# Changing a minibinder against a cupin type-2 domain-containing protein

The target was a cupin type-2 domain-containing protein from Actinomycetes.

Target sequence: MEVLRAAGVFAVRDGEPNQYREHVRSRDLSVGTYCIPVGGKDGQHPHGEDEVYLVARGRATLRCEEGEYPVGPGTVVFVQAGERHQFVDVSEDLSIVVVFAPPEGARD

Starting binder sequence: MSEEESEAFREFLEFLRELMRGPPERRRRGLEILAEFARENEDFEDNFEENPEEFARKFDEFLRRYREG

Structure prediction before any mutation:
Amino acid sequence: MEVLRAAGVFAVRDGEPNQYREHVRSRDLSVGTYCIPVGGKDGQHPHGEDEVYLVARGRATLRCEEGEYPVGPGTVVFVQAGERHQFVDVSEDLSIVVVFAPPEGARD
Amino acid sequence: MSEEESEAFREFLEFLRELMRGPPERRRRGLEILAEFARENEDFEDNFEENPEEFARKFDEFLRRYREG
Repeated sequence: MEVLRAAGVFAVRDGEPNQYREHVRSRDLSVGTYCIPVGGKDGQHPHGEDEVYLVARGRATLRCEEGEYPVGPGTVVFVQAGERHQFVDVSEDLSIVVVFAPPEGARD
Repeated sequence: MSEEESEAFREFLEFLRELMRGPPERRRRGLEILAEFARENEDFEDNFEENPEEFARKFDEFLRRYREG
């Protein structure tokens, strides 16, 4: 089964970084999509923004300082700015809606 | 492209603002609302990618039902 491709890019080809695409930006927040294919590595660093993840598709484990949590379709996660976290053990291609507040990159 | 579509999208952004900036109880409630929406609308990713205004309209309809319940 192939990952559906819409106006944004959800698939990552061999050797390419994971795909993040911003769709909405306002004064107070930004909304984008983040995709990690099976076998992909989540190389993100702690952000200076609070984040909400809304998992649309896929399965993985979210590793954080508090422990590891399974994630799948319908999972919603809030991550405080500066908290370390990483998606690991991606067993089905992940597609995630990500909300940053303030907008992604605004505090860098 | 209607004014109603733009208004729904603005309301969705306001919901997110309140969720992200609110006290912990309001934030938890907003996250629960998002999770319920995601479970009832399994194709929300496709809608969001193709037409964010349509996504926002569906969310606004859901939120109204949720508040009435």

All structures and effects on binding were predicted by computation, and none was checked by experiment.

## R17D/E45L

The double change R17D/E45L was predicted to weaken binding. In the starting binder, R17 in helix 2 formed a salt bridge with target D28. E45 in helix 4 paired with target R57, hydrogen-bonded to target S95 and touched target F10 and A56. The variant could not be placed reliably. An aspartate facing target D28 may have been repelled, but the two changes were not separated. The starting design remained the incumbent, the best design so far.

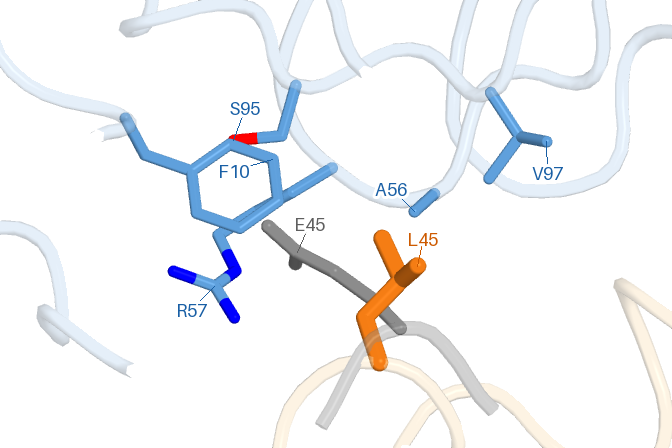
E45L laid onto the earlier pose near target F10, A56, R57 and S95, with the old side chain gray, the new one orange and target residues blue. Each close-up shows one of several predicted models, with close polar atoms joined by dashes; only those that persist from model to model count as bonds in the text.

## E49V

E49V, in helix 4, was computed to be favorable. The glutamate had rested against target A6 and F10 and hydrogen-bonded to the backbone of target G8. Valine instead met H23 on a target strand, while binder E45 lost contact with target F10. A small nonpolar group probably cost less to withdraw from water than a carboxylate. The variant became the incumbent.

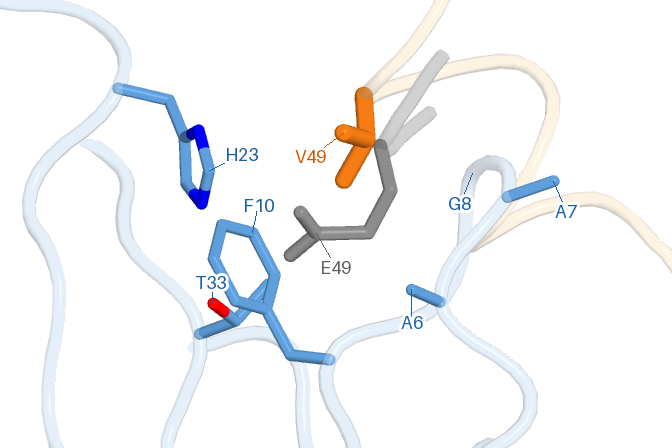
E49V with target A6, G8, F10 and H23.

## L31F

In helix 3, L31F was predicted to weaken binding greatly. Leucine had nestled among target V52, V76 and F78, and no dependable complex emerged with phenylalanine. Both side chains are hydrophobic, so the likely difficulty was fitting a broad, rigid ring against this patch. The change was dropped.

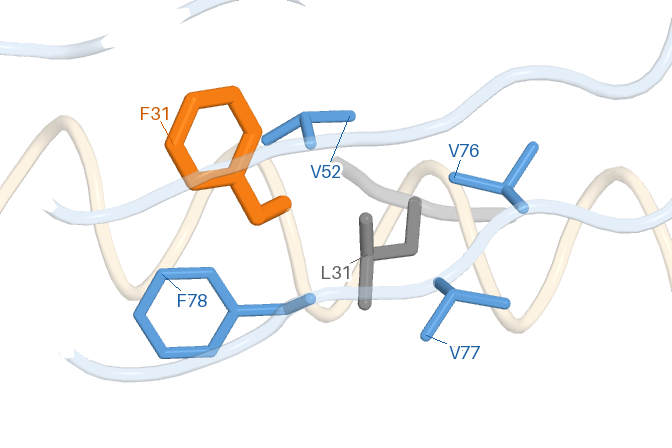
L31F beside target V52, V76, V77 and F78.

## R27V/D46H

R27V/D46H was computed to be strongly unfavorable, and the incumbent stood. Binder R27 in helix 3 had lain against target F78, while D46 in helix 4 had touched target G8 and formed a salt bridge with target R57. The variant's position was uncertain. Valine lacks arginine's reach and histidine lacks aspartate's negative charge, so either change could have contributed.

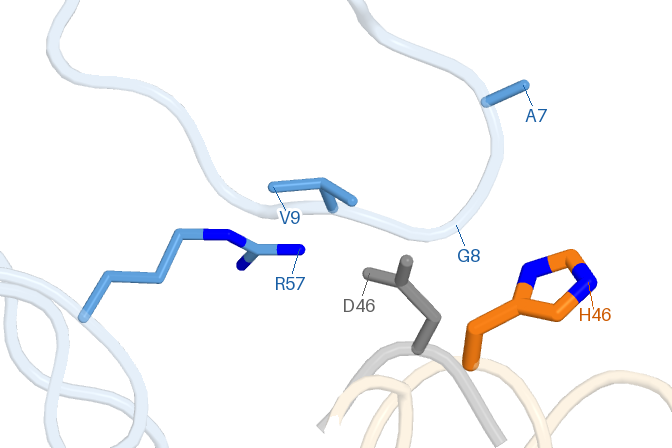
D46H laid onto the earlier pose, near target G8 and R57.

## R17W/L31I

A large weakening of binding was predicted for R17W/L31I, which was set aside. No trustworthy arrangement of the chains was found. Tryptophan removed the charge that had paired with target D28, and isoleucine, which branches close to the backbone, may have fitted target V52, V76 and F78 less well than leucine. Their separate effects remained unknown.

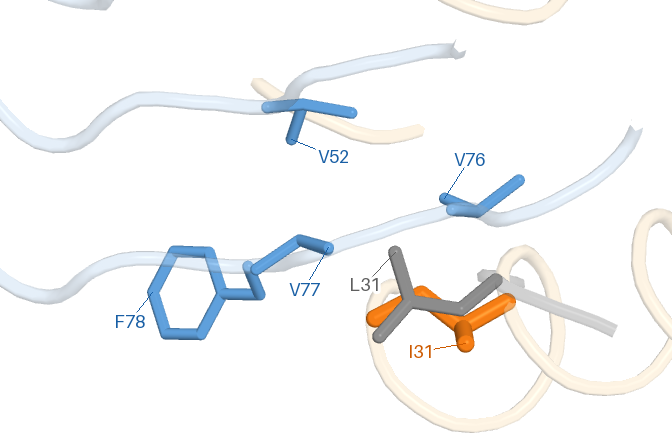
L31I with target V52, V76, V77 and F78.

## L34A

Shortening a helix 3 side chain with L34A was computed to be highly unfavorable. Leucine had leaned on target V76, which binder L31 also touched. The variant had no well-defined placement, but alanine was probably too short to help cover that hydrophobic surface and may also have loosened the binder's own core. L34 was retained.

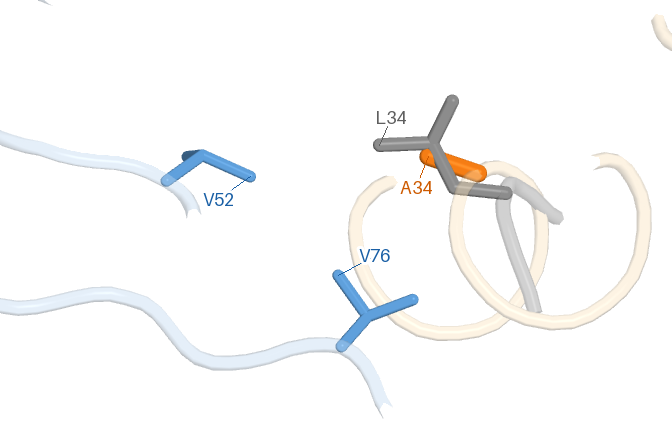
L34A laid onto the earlier pose, beside target V52 and V76.

## L31K

L31K was predicted to weaken binding severely and was not kept. The model could not settle on a bound position. Lysine would have brought a charge to target V52, V76 and F78, whose nonpolar side chains could offer little in return for its lost water.

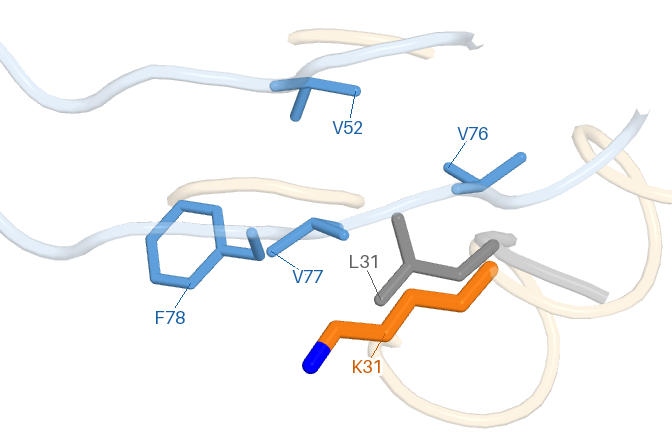
L31K laid onto the earlier pose, facing target V52, V76, V77 and F78.

## F44A/D46Q

The helix 4 pair F44A/D46Q was computed to be very unfavorable, leaving the incumbent in place. Binder F44 had covered target L54, A56 and V97, and D46 had paired with target R57. The variant gave up both a large nonpolar surface and a charge, and its binding geometry was unresolved. Loss of the ring was a plausible cause, although it was not tested alone.

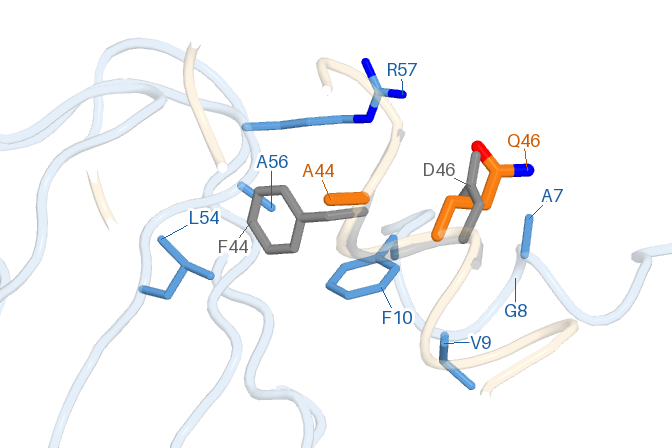
F44A/D46Q with target G8, L54, A56 and R57.

## A35S/F48M

Binding was predicted to weaken sharply with A35S/F48M, and neither change was kept. A35 in helix 3 had only grazed target G74 and V76, whereas F48 in helix 4 had sat against target H23, V24 and V31. Methionine may have replaced the flat ring poorly, or serine's hydroxyl may have suited its nonpolar surroundings badly. No reliable model of the complex was obtained to distinguish these explanations.

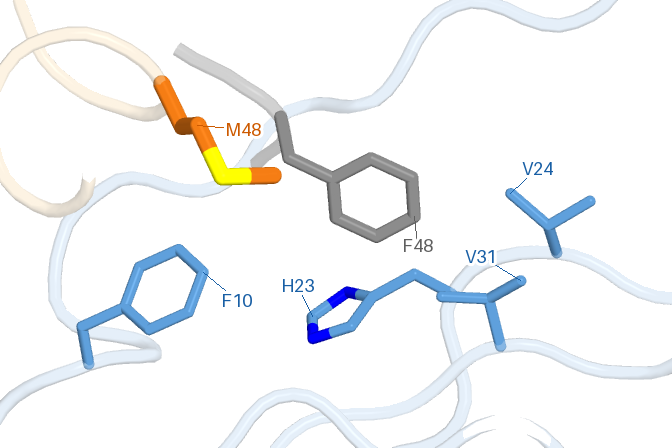
F48M among target F10, H23, V24 and V31.

## E45F

E45F was predicted to strengthen binding. Glutamate had touched target T33, A56 and V97 while making polar bonds to target R57 and S95. Phenylalanine instead lay against target L54, V55, A56, G74 and V76, and the binder shifted. Binder M1 and F9 gained contact with target V3, and binder F12 replaced F44 against target L54, while binder L16 and M20 left target V99.

Burying a ring on these largely nonpolar strands apparently outweighed the lost polar bonds, though the rearrangement may also have contributed. The new incumbent carried E45F/E49V.

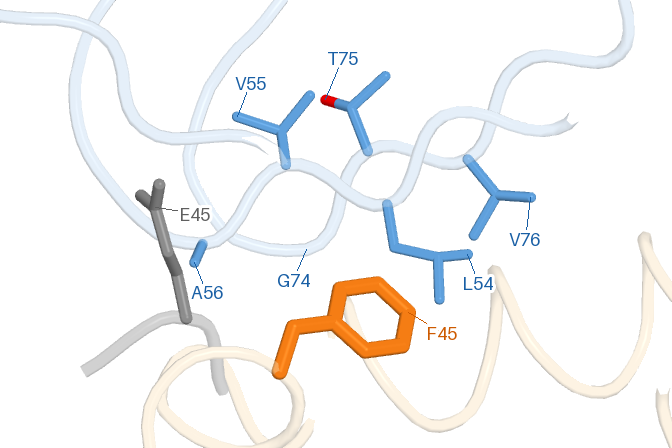
E45F with the old binder laid onto the new pose, near target L54, V55, A56, G74 and V76.

## L13M

L13M, in helix 2, was computed to be roughly neutral. Leucine had touched target M1, and methionine reached target V31 instead. One nonpolar contact seemed to substitute for another, and the incumbent kept L13.

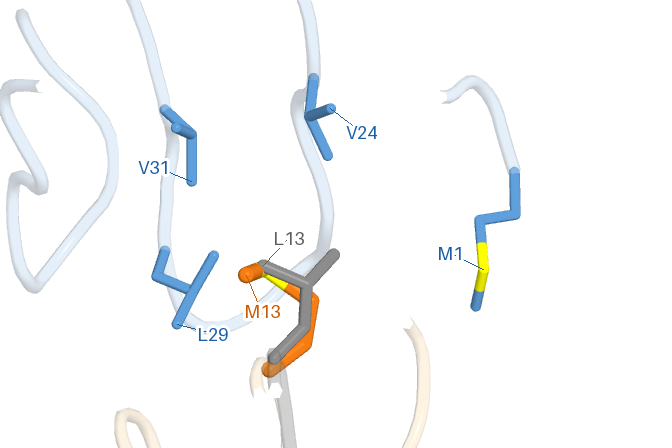
L13M with target M1, V24, L29 and V31.

## D46E

Predicted binding was essentially unchanged by D46E. Like aspartate, glutamate lay against target R57 and formed a salt bridge with it. The flexible arginine presumably accommodated the extra methylene group. The change was not adopted.

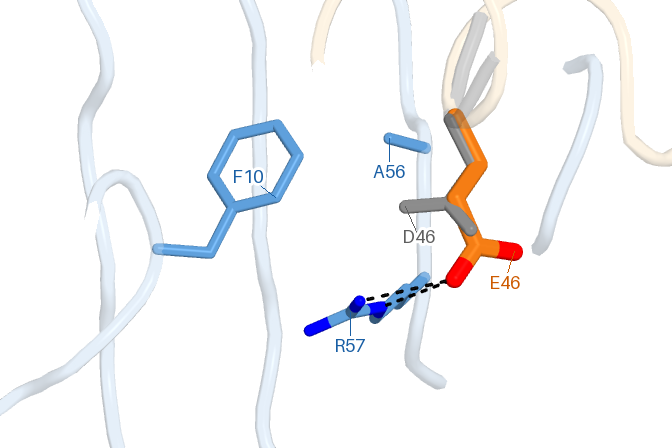
D46E near target F10, A56 and R57.

## L13G

L13G was computed to be unfavorable and was discarded. Leucine's contact with target M1 disappeared, and glycine only brushed target L29. Since methionine had been tolerated, this position appeared to benefit from nonpolar bulk. Glycine's flexibility may also have destabilized helix 2.

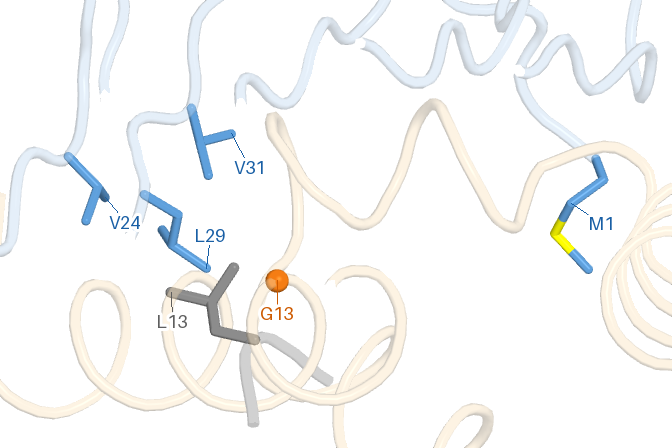
L13G with target M1, V24, L29 and V31.

## V49M

V49M was predicted to weaken binding. In the incumbent's pose, valine touched target L4 and F10, whereas methionine met target H23 and T33 as the binder moved. Binder L16 and M20 regained target V99, and binder F44 regained target L54. In exchange, binder M1 and F9 lost target V3, and binder F12 lost target L54. This trade did not clearly explain the outcome, although a compact side chain may have fitted more easily. V49 stayed.

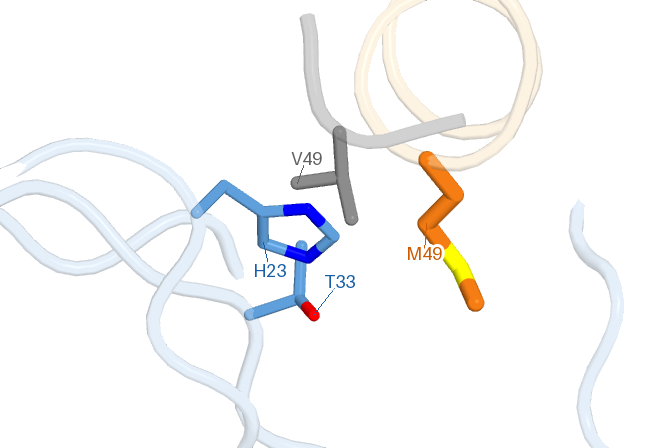
V49M with the old binder laid onto the new pose, beside target H23 and T33.

## D46V

D46V left predicted binding about the same. Valine could not form the salt bridge, but it still touched target R57 and also reached target A56. Either the charge pair contributed little in this pose, or nonpolar contact made up for it. The incumbent retained D46.

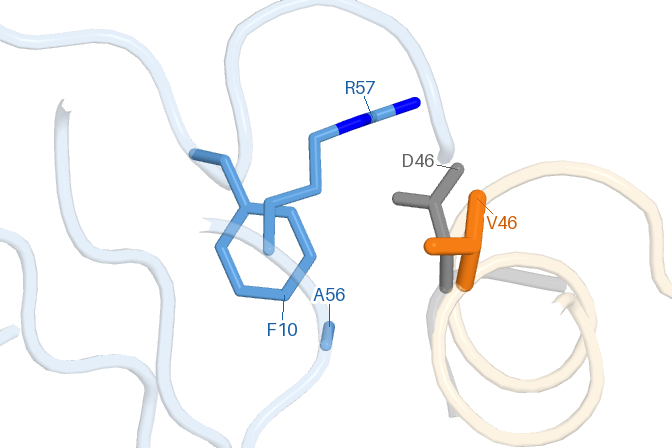
D46V near target F10, A56 and R57.

## F9Y/L31M

Together, F9Y/L31M were computed to be favorable. F9, in a binder loop, had contacted target M1, V3, L4 and V24, and tyrosine kept only the last. At binder position 31, methionine preserved contact with target V76 and F78 but exchanged target V52 for V77.

The binder also shifted, bringing its L13 to target V24 and its L16 to target L29 and V99. Binder M1, F12 and A35 lost contact with target V3, L54 and V76, respectively. Uncharged, unbranched and flexible, methionine may have adapted to the patch where phenylalanine and lysine had fared poorly, but the gain could not be assigned to either change alone. Both entered the incumbent.

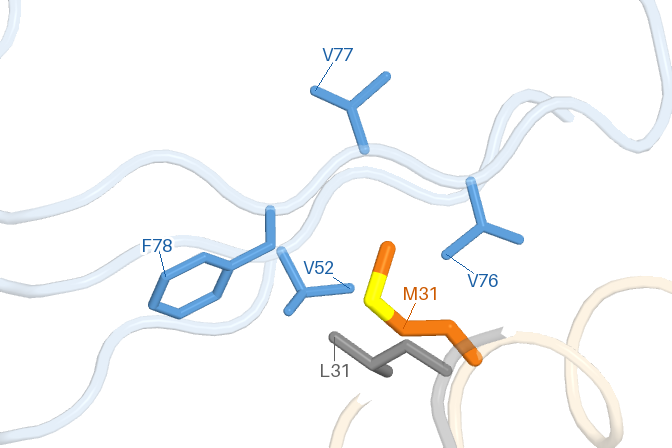
L31M against target V52, V76, V77 and F78.

## M1Q

At the binder's amino terminus, M1Q was predicted to have little effect on binding and was not carried forward. Methionine had merely skimmed target H23 and V24, and glutamine made no persistent contact. A salt bridge between binder R21 and target D28 also disappeared, suggesting that neither it nor the terminal side chain mattered much.

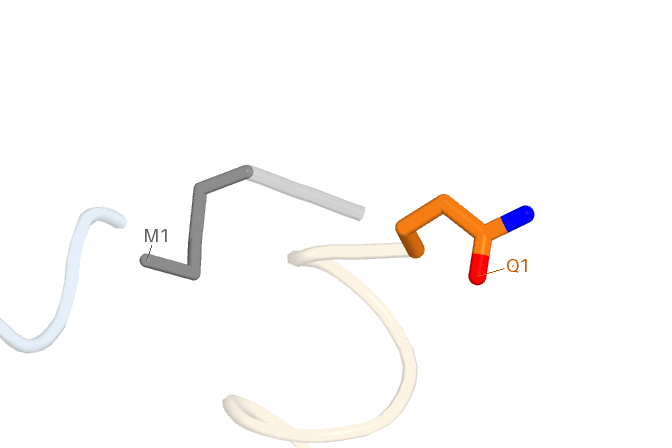
M1Q with the old binder laid onto the new pose and no target residue near enough to be drawn.

## The final design: F9Y/L31M/E45F/E49V

The best design overall carried F9Y/L31M/E45F/E49V. It was computed to be far more favorable than the start, and its interface was modelled with confidence.

Final binder sequence: MSEEESEAYREFLEFLRELMRGPPERRRRGMEILAEFARENEDFFDNFVENPEEFARKFDEFLRRYREG

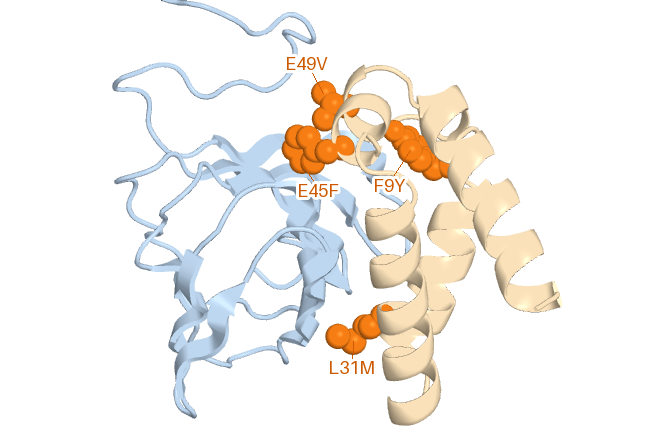
The whole final complex, with the target pale blue, the binder pale orange and side chains that differ from the start as orange spheres.

## What the target wants from a binder

The predictions favored broad nonpolar coverage of the target's strands. In helix 4, this meant aromatic rings: in the final model, binder F44 lay on target L54 and A56, binder F45 on target T33, C35, A56 and S95 to V97, and binder F48 on target H23, V31 and T33. Only the ring at 45 was tested in isolation. At binder position 49, near target H23, compact valine was preferred to glutamate or methionine.

In helix 3, the patch around target V76 and F78 favored leucine or, alongside Y9, methionine at binder position 31, supported by leucine at 34 and probably by the long side chain of R27. In helix 2, position 13 accepted leucine or methionine. Binder L16 and M20 covered the surface around target V99 but were never varied, and binder Y9 joined L13 against target V24.

Among the charged binder residues, R17 opposite target D28 seemed worth keeping, although it was replaced only in double changes. The salt bridges of R21, E45 and D46 appeared dispensable. The predictions argued against a rigid ring or a positive charge at binder position 31, and against cutting L13 back to glycine or L34 to alanine.